Researcher: The target is alkyl hydroperoxide reductase AhpD from Bacteroidota: MEKYLIPGRDDVSASDQVLFDTLEKRIGFVPNLYAYYAKNATALTDLLALENRKSSLNAKEKEVVNLVVSQYNGCKYCVSAHTQLALKRGFSDEQILEIRKGSATFDPKLHALAEFSLELSSKNGKVSEATKEQFFEAGYSEANMIDVVVLAGGRTMANYIHNLVGFEIDWPLAPGLE

The starting antibody Fv is: VH: QVQLQESGPGLVKPSETLSLTCTVSGFTDDILVVHWVRQAPGKGLEWLGVINTEEFTFYNTPFTSRLTISVDTSKNQFSLKLSSVTAADTAVYYCARIHDRYFDHWGQGTLVTVSS VL: EIVLTQSPDFQSVTPKEKVTITCRASQSIQRNLHWYQQKPDQSPKLLIKHASTLVSGIPSRFSGSGSGTDFTLTINSLEAEDAATYYCQQYFNIPATFGQGTKLEIK

In silico complex, binder last:
Amino acid sequence: MEKYLIPGRDDVSASDQVLFDTLEKRIGFVPNLYAYYAKNATALTDLLALENRKSSLNAKEKEVVNLVVSQYNGCKYCVSAHTQLALKRGFSDEQILEIRKGSATFDPKLHALAEFSLELSSKNGKVSEATKEQFFEAGYSEANMIDVVVLAGGRTMANYIHNLVGFEIDWPLAPGLE
Amino acid sequence: QVQLQESGPGLVKPSETLSLTCTVSGFTDDILVVHWVRQAPGKGLEWLGVINTEEFTFYNTPFTSRLTISVDTSKNQFSLKLSSVTAADTAVYYCARIHDRYFDHWGQGTLVTVSS
Amino acid sequence: EIVLTQSPDFQSVTPKEKVTITCRASQSIQRNLHWYQQKPDQSPKLLIKHASTLVSGIPSRFSGSGSGTDFTLTINSLEAEDAATYYCQQYFNIPATFGQGTKLEIK
Repeated sequence: MEKYLIPGRDDVSASDQVLFDTLEKRIGFVPNLYAYYAKNATALTDLLALENRKSSLNAKEKEVVNLVVSQYNGCKYCVSAHTQLALKRGFSDEQILEIRKGSATFDPKLHALAEFSLELSSKNGKVSEATKEQFFEAGYSEANMIDVVVLAGGRTMANYIHNLVGFEIDWPLAPGLE
Repeated sequence: QVQLQESGPGLVKPSETLSLTCTVSGFTDDILVVHWVRQAPGKGLEWLGVINTEEFTFYNTPFTSRLTISVDTSKNQFSLKLSSVTAADTAVYYCARIHDRYFDHWGQGTLVTVSS
Repeated sequence: EIVLTQSPDFQSVTPKEKVTITCRASQSIQRNLHWYQQKPDQSPKLLIKHASTLVSGIPSRFSGSGSGTDFTLTINSLEAEDAATYYCQQYFNIPATFGQGTKLEIK
């Protein structure tokens, strides 16, 4: 039994081999999270379709959601990966630590997004009227809100898989919160 | 067939910046990926970092403050700059292609000597 | 970072004999261990991928085995052209790392 092992290119379907090649080109390696999804015949394809869909959120906004949700769910893998991606989007180390705590006081619009994302996750979708009002007042639309939910859902699936399985973190480890 | 060729000056003075180029040909993909590896004389191989033509980069931790890897997509040309060099940076520098976690193509390598 | 430790560092060998080189990883890398041959003034040449898969064009006297943390490269009947330095490599985790090398010389 080879449970919980990360599959190599030759262990996956022909269609997933193409996805592995694409990921290696775009990211420089095949992240263990994506490789693990390929142990199911359709999961990697469907995950990437979800992640690559057209979204009303920009790259910085996506990383705010990813970091808040991943920190709340306790996924060291996703917090580590998305710390690196957030750095590339221009966030500072200090800003990233703040976002992981559910706050972004350096940017009022991102702050509303961080608070919405934290409540979305911690309250199982039952976000208070006050937090929803602050989200819309910050300039977000219902289309944005739907895209936040879709992104948070996909991130939660990734958080769960790593928390459940514990495969090696192949990103630089994120620092601990103080 | 994929070919990688390194080029650059063979001698660099201490405290200056080492600058190298890797030219890639024989690719049909719309995204190219290049890794940089070095080997000090009589020593083993050391991975420096990776870049692709969409400018995604990842640097080995010891080099993050001194290393810059970049690309000119119009020429399929990748560049490496290492600042504040010392004699410890004397090495043969390679560019290489990765496939499925192994390096299947290497350039010929270029020796850079750091000396006064 | 995953450290790869090769043994021996150096071996003087007689042609036609069997040679064994080992590589130990500091943590499990499954079968993600690759072997290279490097001759003087040349770039590394891939011999074995994924612990045991012989690369096309490499002589069948080369073989690899192992999984987890312990891996072996074997040359079943050494030829003079096999005098070189041999490296193991992983990229199961970033950064990619290499063993320190094993130099084979002909007696």

Modeller: All structures and binding outcomes here are computed predictions, and no experiment supports them.

Researcher: Numbering each chain sequentially, the first trial pairs VH Thr57→Phe in CDR-H2 with VH Asp100→Pro in CDR-H3. What happens?

Modeller: The pair is predicted to diminish binding against the reference, meaning the best design so far. Originally, the VH Thr57 backbone hydrogen-bonds to target Lys88, while VH Asp100 bonds to target Arg9 and, through its backbone, Glu24. Proline may disturb that backbone, but the variant cannot be placed reliably, and neither substitution is isolated.

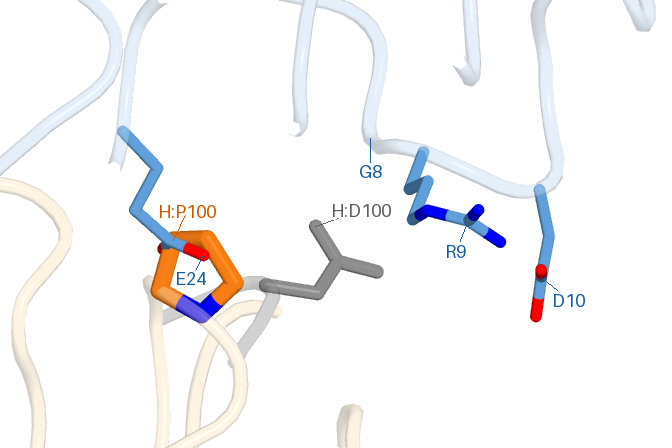
VH Asp100→Pro is overlaid on the earlier pose, with the old side chain gray, the new one orange, and target Gly8, Arg9, Asp10 and Glu24 blue. Each close-up shows one of several predicted models, with close polar atoms joined by dashes; a bond that most other predictions lack is treated as absent in the text.

Researcher: What about VL Gln30→Asn in CDR-L1?

Modeller: It is predicted to diminish binding. The glutamine rests against target Leu5 and Ile6 and hydrogen-bonds to the Ile6 backbone. Asparagine, one carbon shorter, may not reach, though its pose is too uncertain to tell.

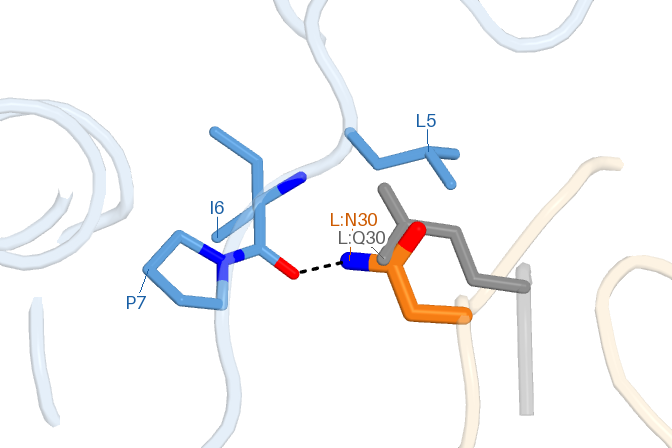
VL Gln30→Asn is shown with target Leu5, Ile6 and Pro7.

Researcher: And VH Thr57→Gln and Phe58→Val, with VL Asn93→Lys in CDR-L3?

Modeller: Predicted binding is about unchanged. VH position 57 loses its bond to target Lys88, and valine gives up most of the phenylalanine's packing against target Trp171 and Pro172. VL Lys93 gains a salt bridge to target Glu168, which may offset those losses.

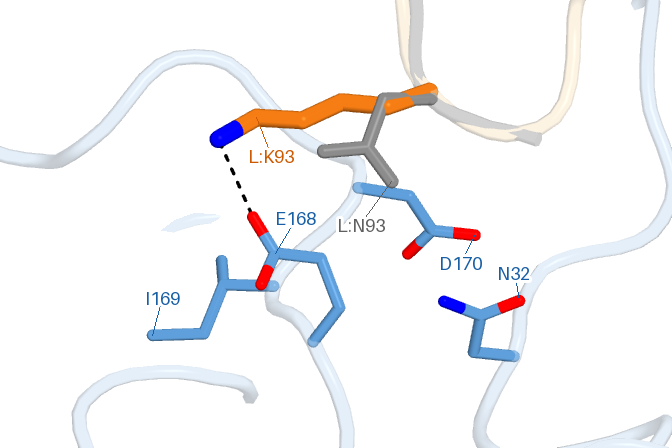
VL Asn93→Lys is shown with target Asn32, Glu168, Ile169 and Asp170.

Researcher: How does VH Asp29→Glu in CDR-H1 fare with VH Thr57→Ile?

Modeller: Binding is expected to stay roughly level. Either acid forms a salt bridge with target Lys25, and VH Ile57 keeps the backbone bond to target Lys88. The starting design remains the reference.

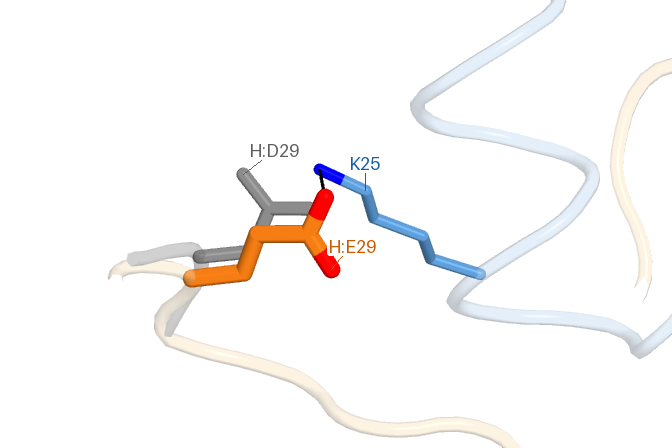
VH Asp29→Glu appears beside target Lys25.

Researcher: What does VH Asp100→Gly do?

Modeller: This substitution is predicted to diminish binding. Glycine removes the side chain lying against target Arg9 and may loosen the loop that bonds to target Glu24. That is an inference, since no dependable pose emerges.

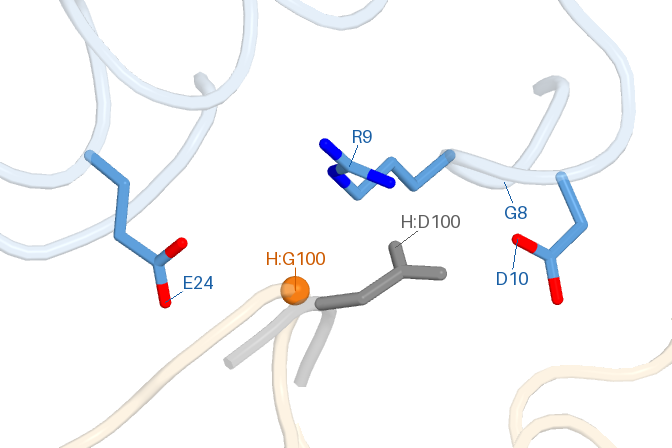
VH Asp100→Gly appears with target Gly8, Arg9, Asp10 and Glu24.

Researcher: Suppose VH His99→Phe comes with VL Gln30→Ile and Asn93→Gln?

Modeller: Together they are predicted to diminish binding. In the reference, VH His99 leans on target Arg9, and VL Asn93 only grazes the target. Isoleucine cannot reproduce the side-chain hydrogen bond from VL Gln30 to target Ile6, but the variant's placement is uncertain and the cause stays open.

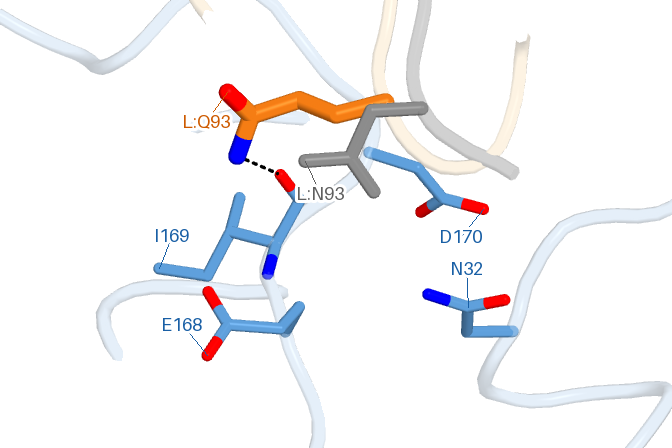
VL Asn93→Gln is drawn with target Asn32, Glu168, Ile169 and Asp170.

Researcher: What does VH Phe58→Trp do?

Modeller: It is predicted to boost binding greatly, and this variant becomes the reference. Phenylalanine lies against target Trp171 and Pro172. Tryptophan keeps the Trp171 contact, reaches target Phe29, Gln84 and Lys88, and hydrogen-bonds to the target Ile27 backbone. Its larger ring probably fills the site better, while offering an NH donor that phenylalanine and valine lack.

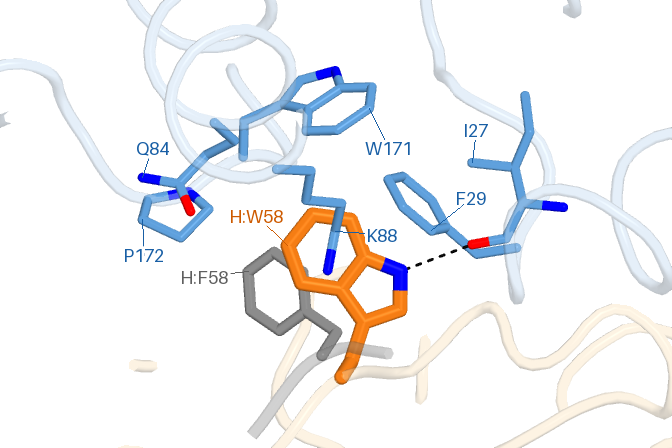
VH Phe58→Trp is shown among target Ile27, Phe29, Gln84, Lys88, Trp171 and Pro172.

Researcher: On that reference, what about VH His99→Phe with VL Gln30→Ser?

Modeller: Predicted binding hardly moves, so neither is kept. Phenylalanine covers target Arg9 as histidine does. Serine only brushes target Ile6, without the hydrogen bond, and VL Phe92 loses contact with target Asn32. The VL Gln30 contacts thus seem dispensable in this combination, despite the earlier result with asparagine.

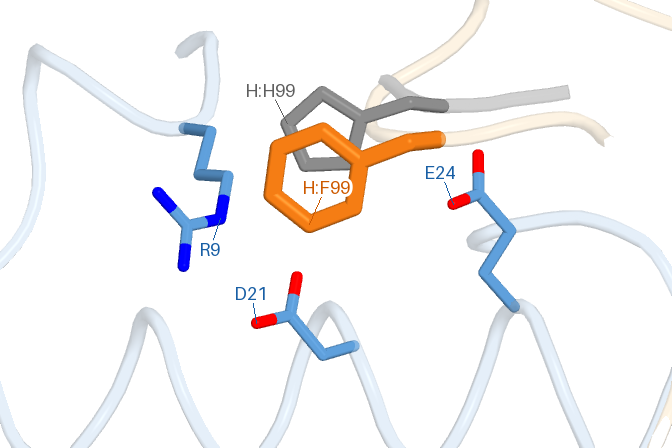
VH His99→Phe is shown with target Arg9, Asp21 and Glu24.

Researcher: And the trial combining VH Glu54→Thr with VL Arg31→Tyr and Phe92→Trp?

Modeller: That combination is predicted to diminish binding. VH position 54 loses only a faint contact with target Arg26, but VL position 31 loses a salt bridge to target Asp11. VL Trp92 retains target Ile6 and Glu168 while dropping Asn32, and VH Trp58 parts from target Phe29. Any of these losses could contribute.

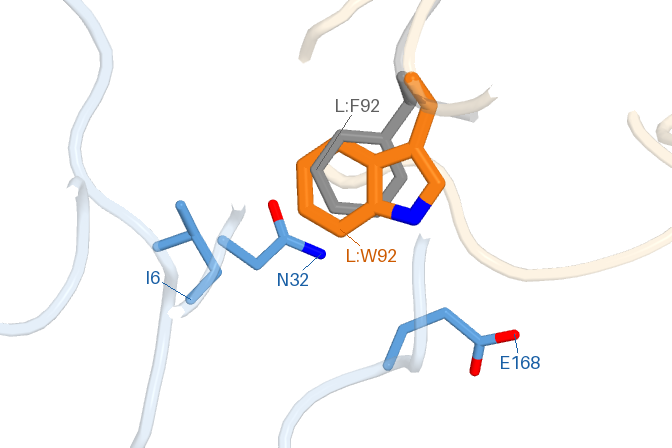
VL Phe92→Trp appears with target Ile6, Asn32 and Glu168.

Researcher: How do VH Thr57→Asp and VL Asn93→Gln fare?

Modeller: They are predicted to boost binding, and both enter the reference. VH Asp57 keeps the backbone bond to target Lys88 and adds a salt bridge to it. VL Gln93, like the asparagine it replaces, bonds to the target Ile169 backbone and touches Asp170. The new charge pair is a plausible explanation, although neither substitution is tested alone.

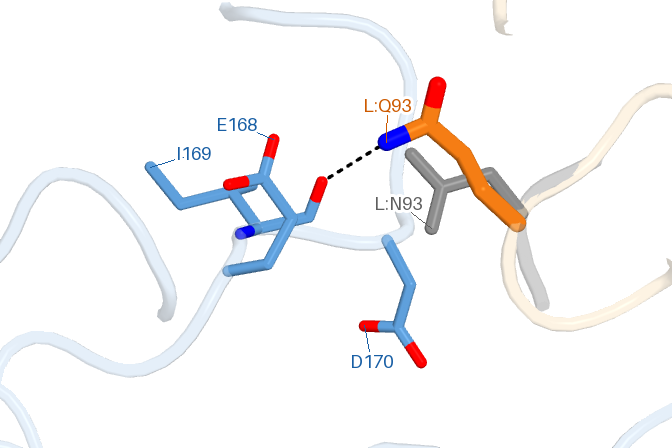
VL Asn93→Gln appears with target Glu168, Ile169 and Asp170.

Researcher: What about VL Gln27→Arg, Asn32→Phe and Gln93→Ile?

Modeller: The three are predicted to boost binding and are carried forward. In CDR-L1, Arg27 turns a hydrogen bond with target Glu168 into a salt bridge, and Phe32 settles against target Gly8, where asparagine has no stable contact. Glycine leaves backbone exposed, which may suit a flat ring. VL Ile93 still touches target Asp170 but loses the bond to Ile169. This trial cannot apportion the gain.

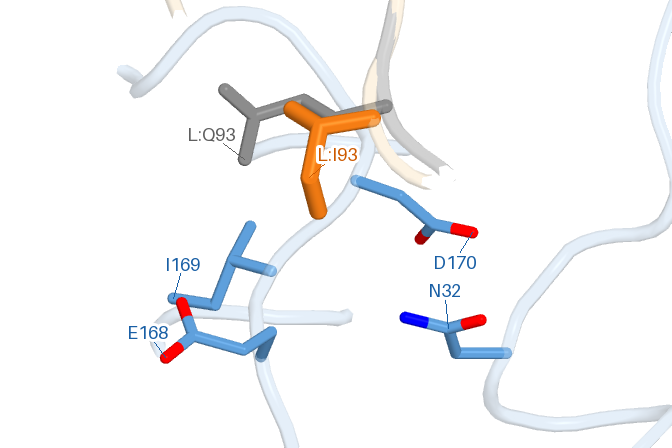
VL Gln93→Ile is drawn with target Asn32, Glu168, Ile169 and Asp170.

Researcher: And VL Phe32→Ile by itself?

Modeller: It is predicted to diminish binding sharply. The contact with target Gly8 disappears. Both side chains are hydrophobic, so the ring's reach and flatness probably matter more than hydrophobicity alone.

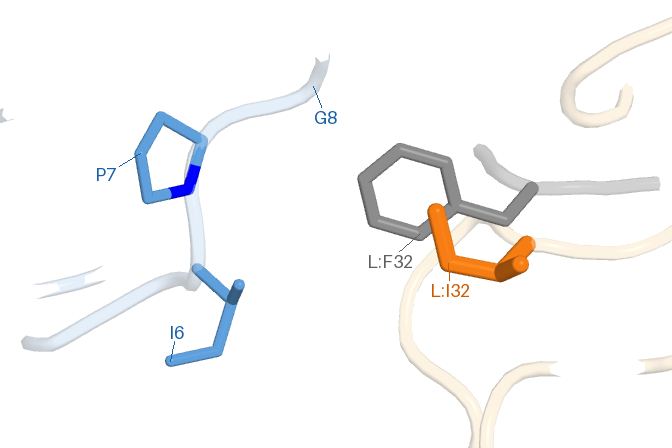
VL Phe32→Ile is shown with target Ile6, Pro7 and Gly8.

Researcher: What if VH His99→Phe and VL Gln30→Ser are joined by VL Tyr91→Phe?

Modeller: This set is predicted to diminish binding. VH Phe99 still meets target Arg9, while VL Ser30 loses target Leu5 and Ile6. VL Phe91 stays against target Phe29 but lacks the hydroxyl that bonds to the target Gly28 backbone. The first two substitutions are neutral together in an earlier trial, which makes the hydroxyl a suspect, though the reference differs.

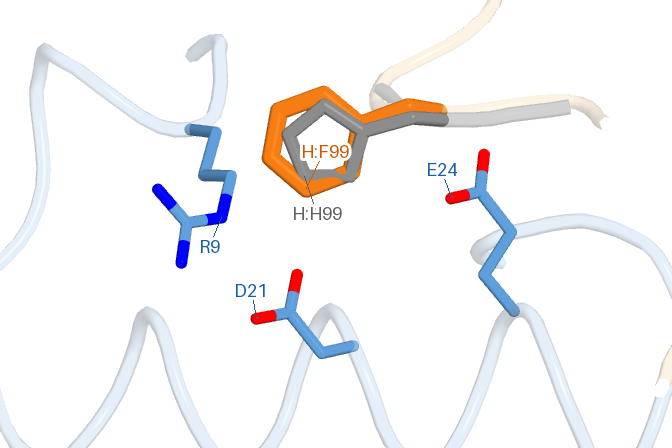
VH His99→Phe is drawn with target Arg9, Asp21 and Glu24.

Researcher: How about VH Asp29→Lys and Arg101→Val, with VL Arg31→His?

Modeller: They are predicted to diminish binding severely. VH Lys29 loses the salt bridge to target Lys25 and may repel it, and VL His31 loses the one to target Asp11. VH Val101 no longer makes the backbone bond to target Glu24. VH Ile31 and Val33 also lose packing against target Arg26 and Lys25, respectively. The damage appears widespread, even though VH Trp58 picks up target Pro172.

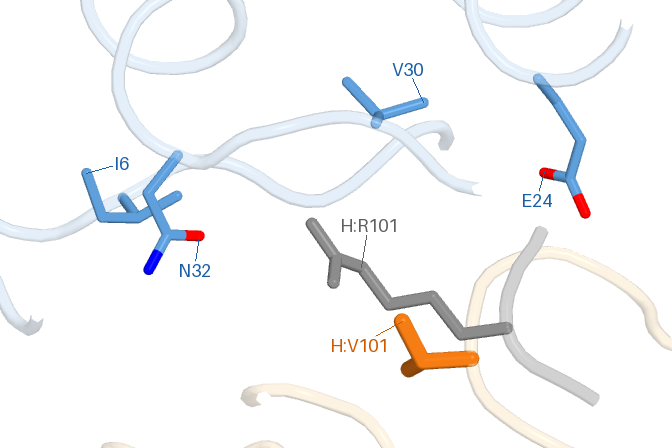
VH Arg101→Val appears with target Ile6, Glu24, Val30 and Asn32.

Researcher: What follows from VL Arg27→His with VL Phe92→Lys?

Modeller: The pair is predicted to diminish binding. VL His27 holds target Glu168 by a hydrogen bond in place of a salt bridge. VL Lys92 bridges to that glutamate and VL Ile93 now touches it, but the phenylalanine's packing against target Ile6, Asn32 and Glu168 is gone. A charge pair may be a poor exchange for that broad aromatic contact.

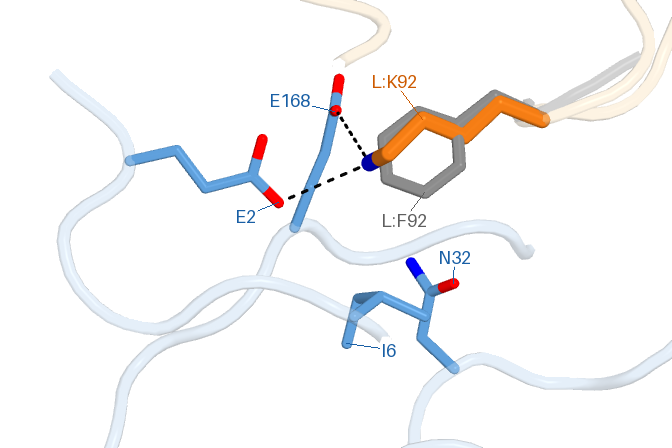
VL Phe92→Lys is shown with target Glu2, Ile6, Asn32 and Glu168.

Researcher: And VL Arg27→Glu alone?

Modeller: Predicted binding holds about steady, and the reference stays. The salt bridge to target Glu168 vanishes with nothing replacing it, so it seems to contribute little.

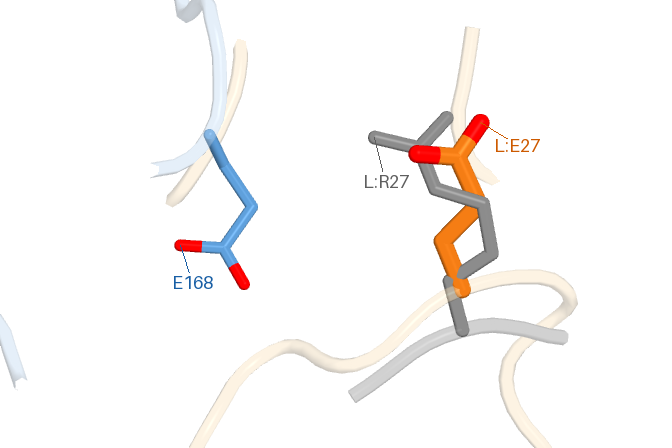
VL Arg27→Glu appears beside target Glu168.

Researcher: What about VH Asn52→Glu in CDR-H2 with VL Phe32→Leu?

Modeller: These are predicted to diminish binding greatly. VH Asn52 hydrogen-bonds to the backbone of target Lys25 and Arg26, and glutamate is longer and lacks its amide donor. Leucine removes the ring over target Gly8. Either could be responsible, and there is no trustworthy pose to examine.

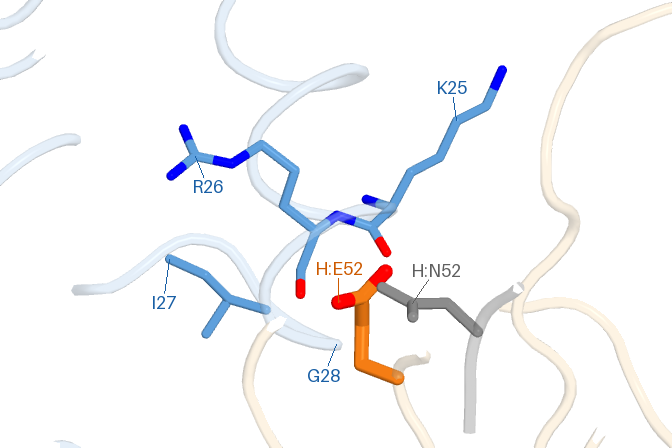
VH Asn52→Glu is drawn with target Lys25, Arg26, Ile27 and Gly28.

Researcher: Which design ranks highest overall?

Modeller: The one carrying VH Thr57→Asp and Phe58→Trp with VL Gln27→Arg, Asn32→Phe and Asn93→Ile. Its modelled interface is confident, and the substitutions together are predicted to boost binding greatly over the start.

Its sequence is: VH: QVQLQESGPGLVKPSETLSLTCTVSGFTDDILVVHWVRQAPGKGLEWLGVINTEEFDWYNTPFTSRLTISVDTSKNQFSLKLSSVTAADTAVYYCARIHDRYFDHWGQGTLVTVSS VL: EIVLTQSPDFQSVTPKEKVTITCRASRSIQRFLHWYQQKPDQSPKLLIKHASTLVSGIPSRFSGSGSGTDFTLTINSLEAEDAATYYCQQYFIIPATFGQGTKLEIK

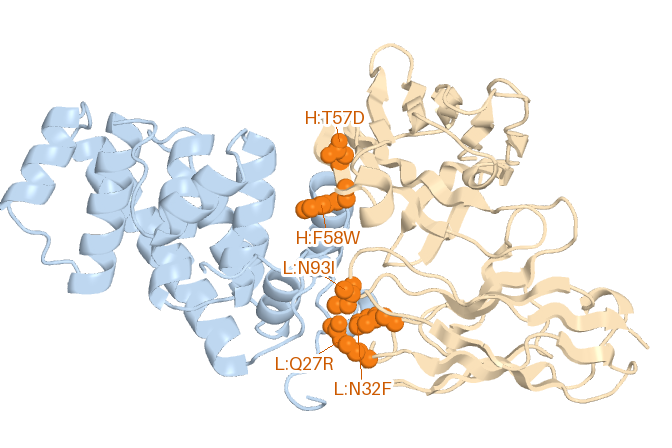
The whole final complex shows the target in pale blue and the binder in pale orange, with side chains that differ from the start as orange spheres.

Researcher: What does this target want from a binder?

Modeller: The predictions most clearly favor two aromatics: tryptophan at VH 58, for broad packing and a backbone hydrogen bond, and phenylalanine at VL 32, against target Gly8. They also favor keeping VH Asp100 beside target Arg9 and Glu24.

With less certainty, because the substitutions come in groups, they favor acids at VH 29 and 57 facing target Lys25 and Lys88, and arginine at VL 31 facing target Asp11. The same goes for VH Asn52 and VL Tyr91, which bond to the target backbone, and for the packing of VL Phe92. VL 27 and 93 appear more tolerant.

The predictions argue against aliphatic residues at VL 32, glycine or proline at VH 100, asparagine at VL 30 and, tentatively, a positive charge at VH 29.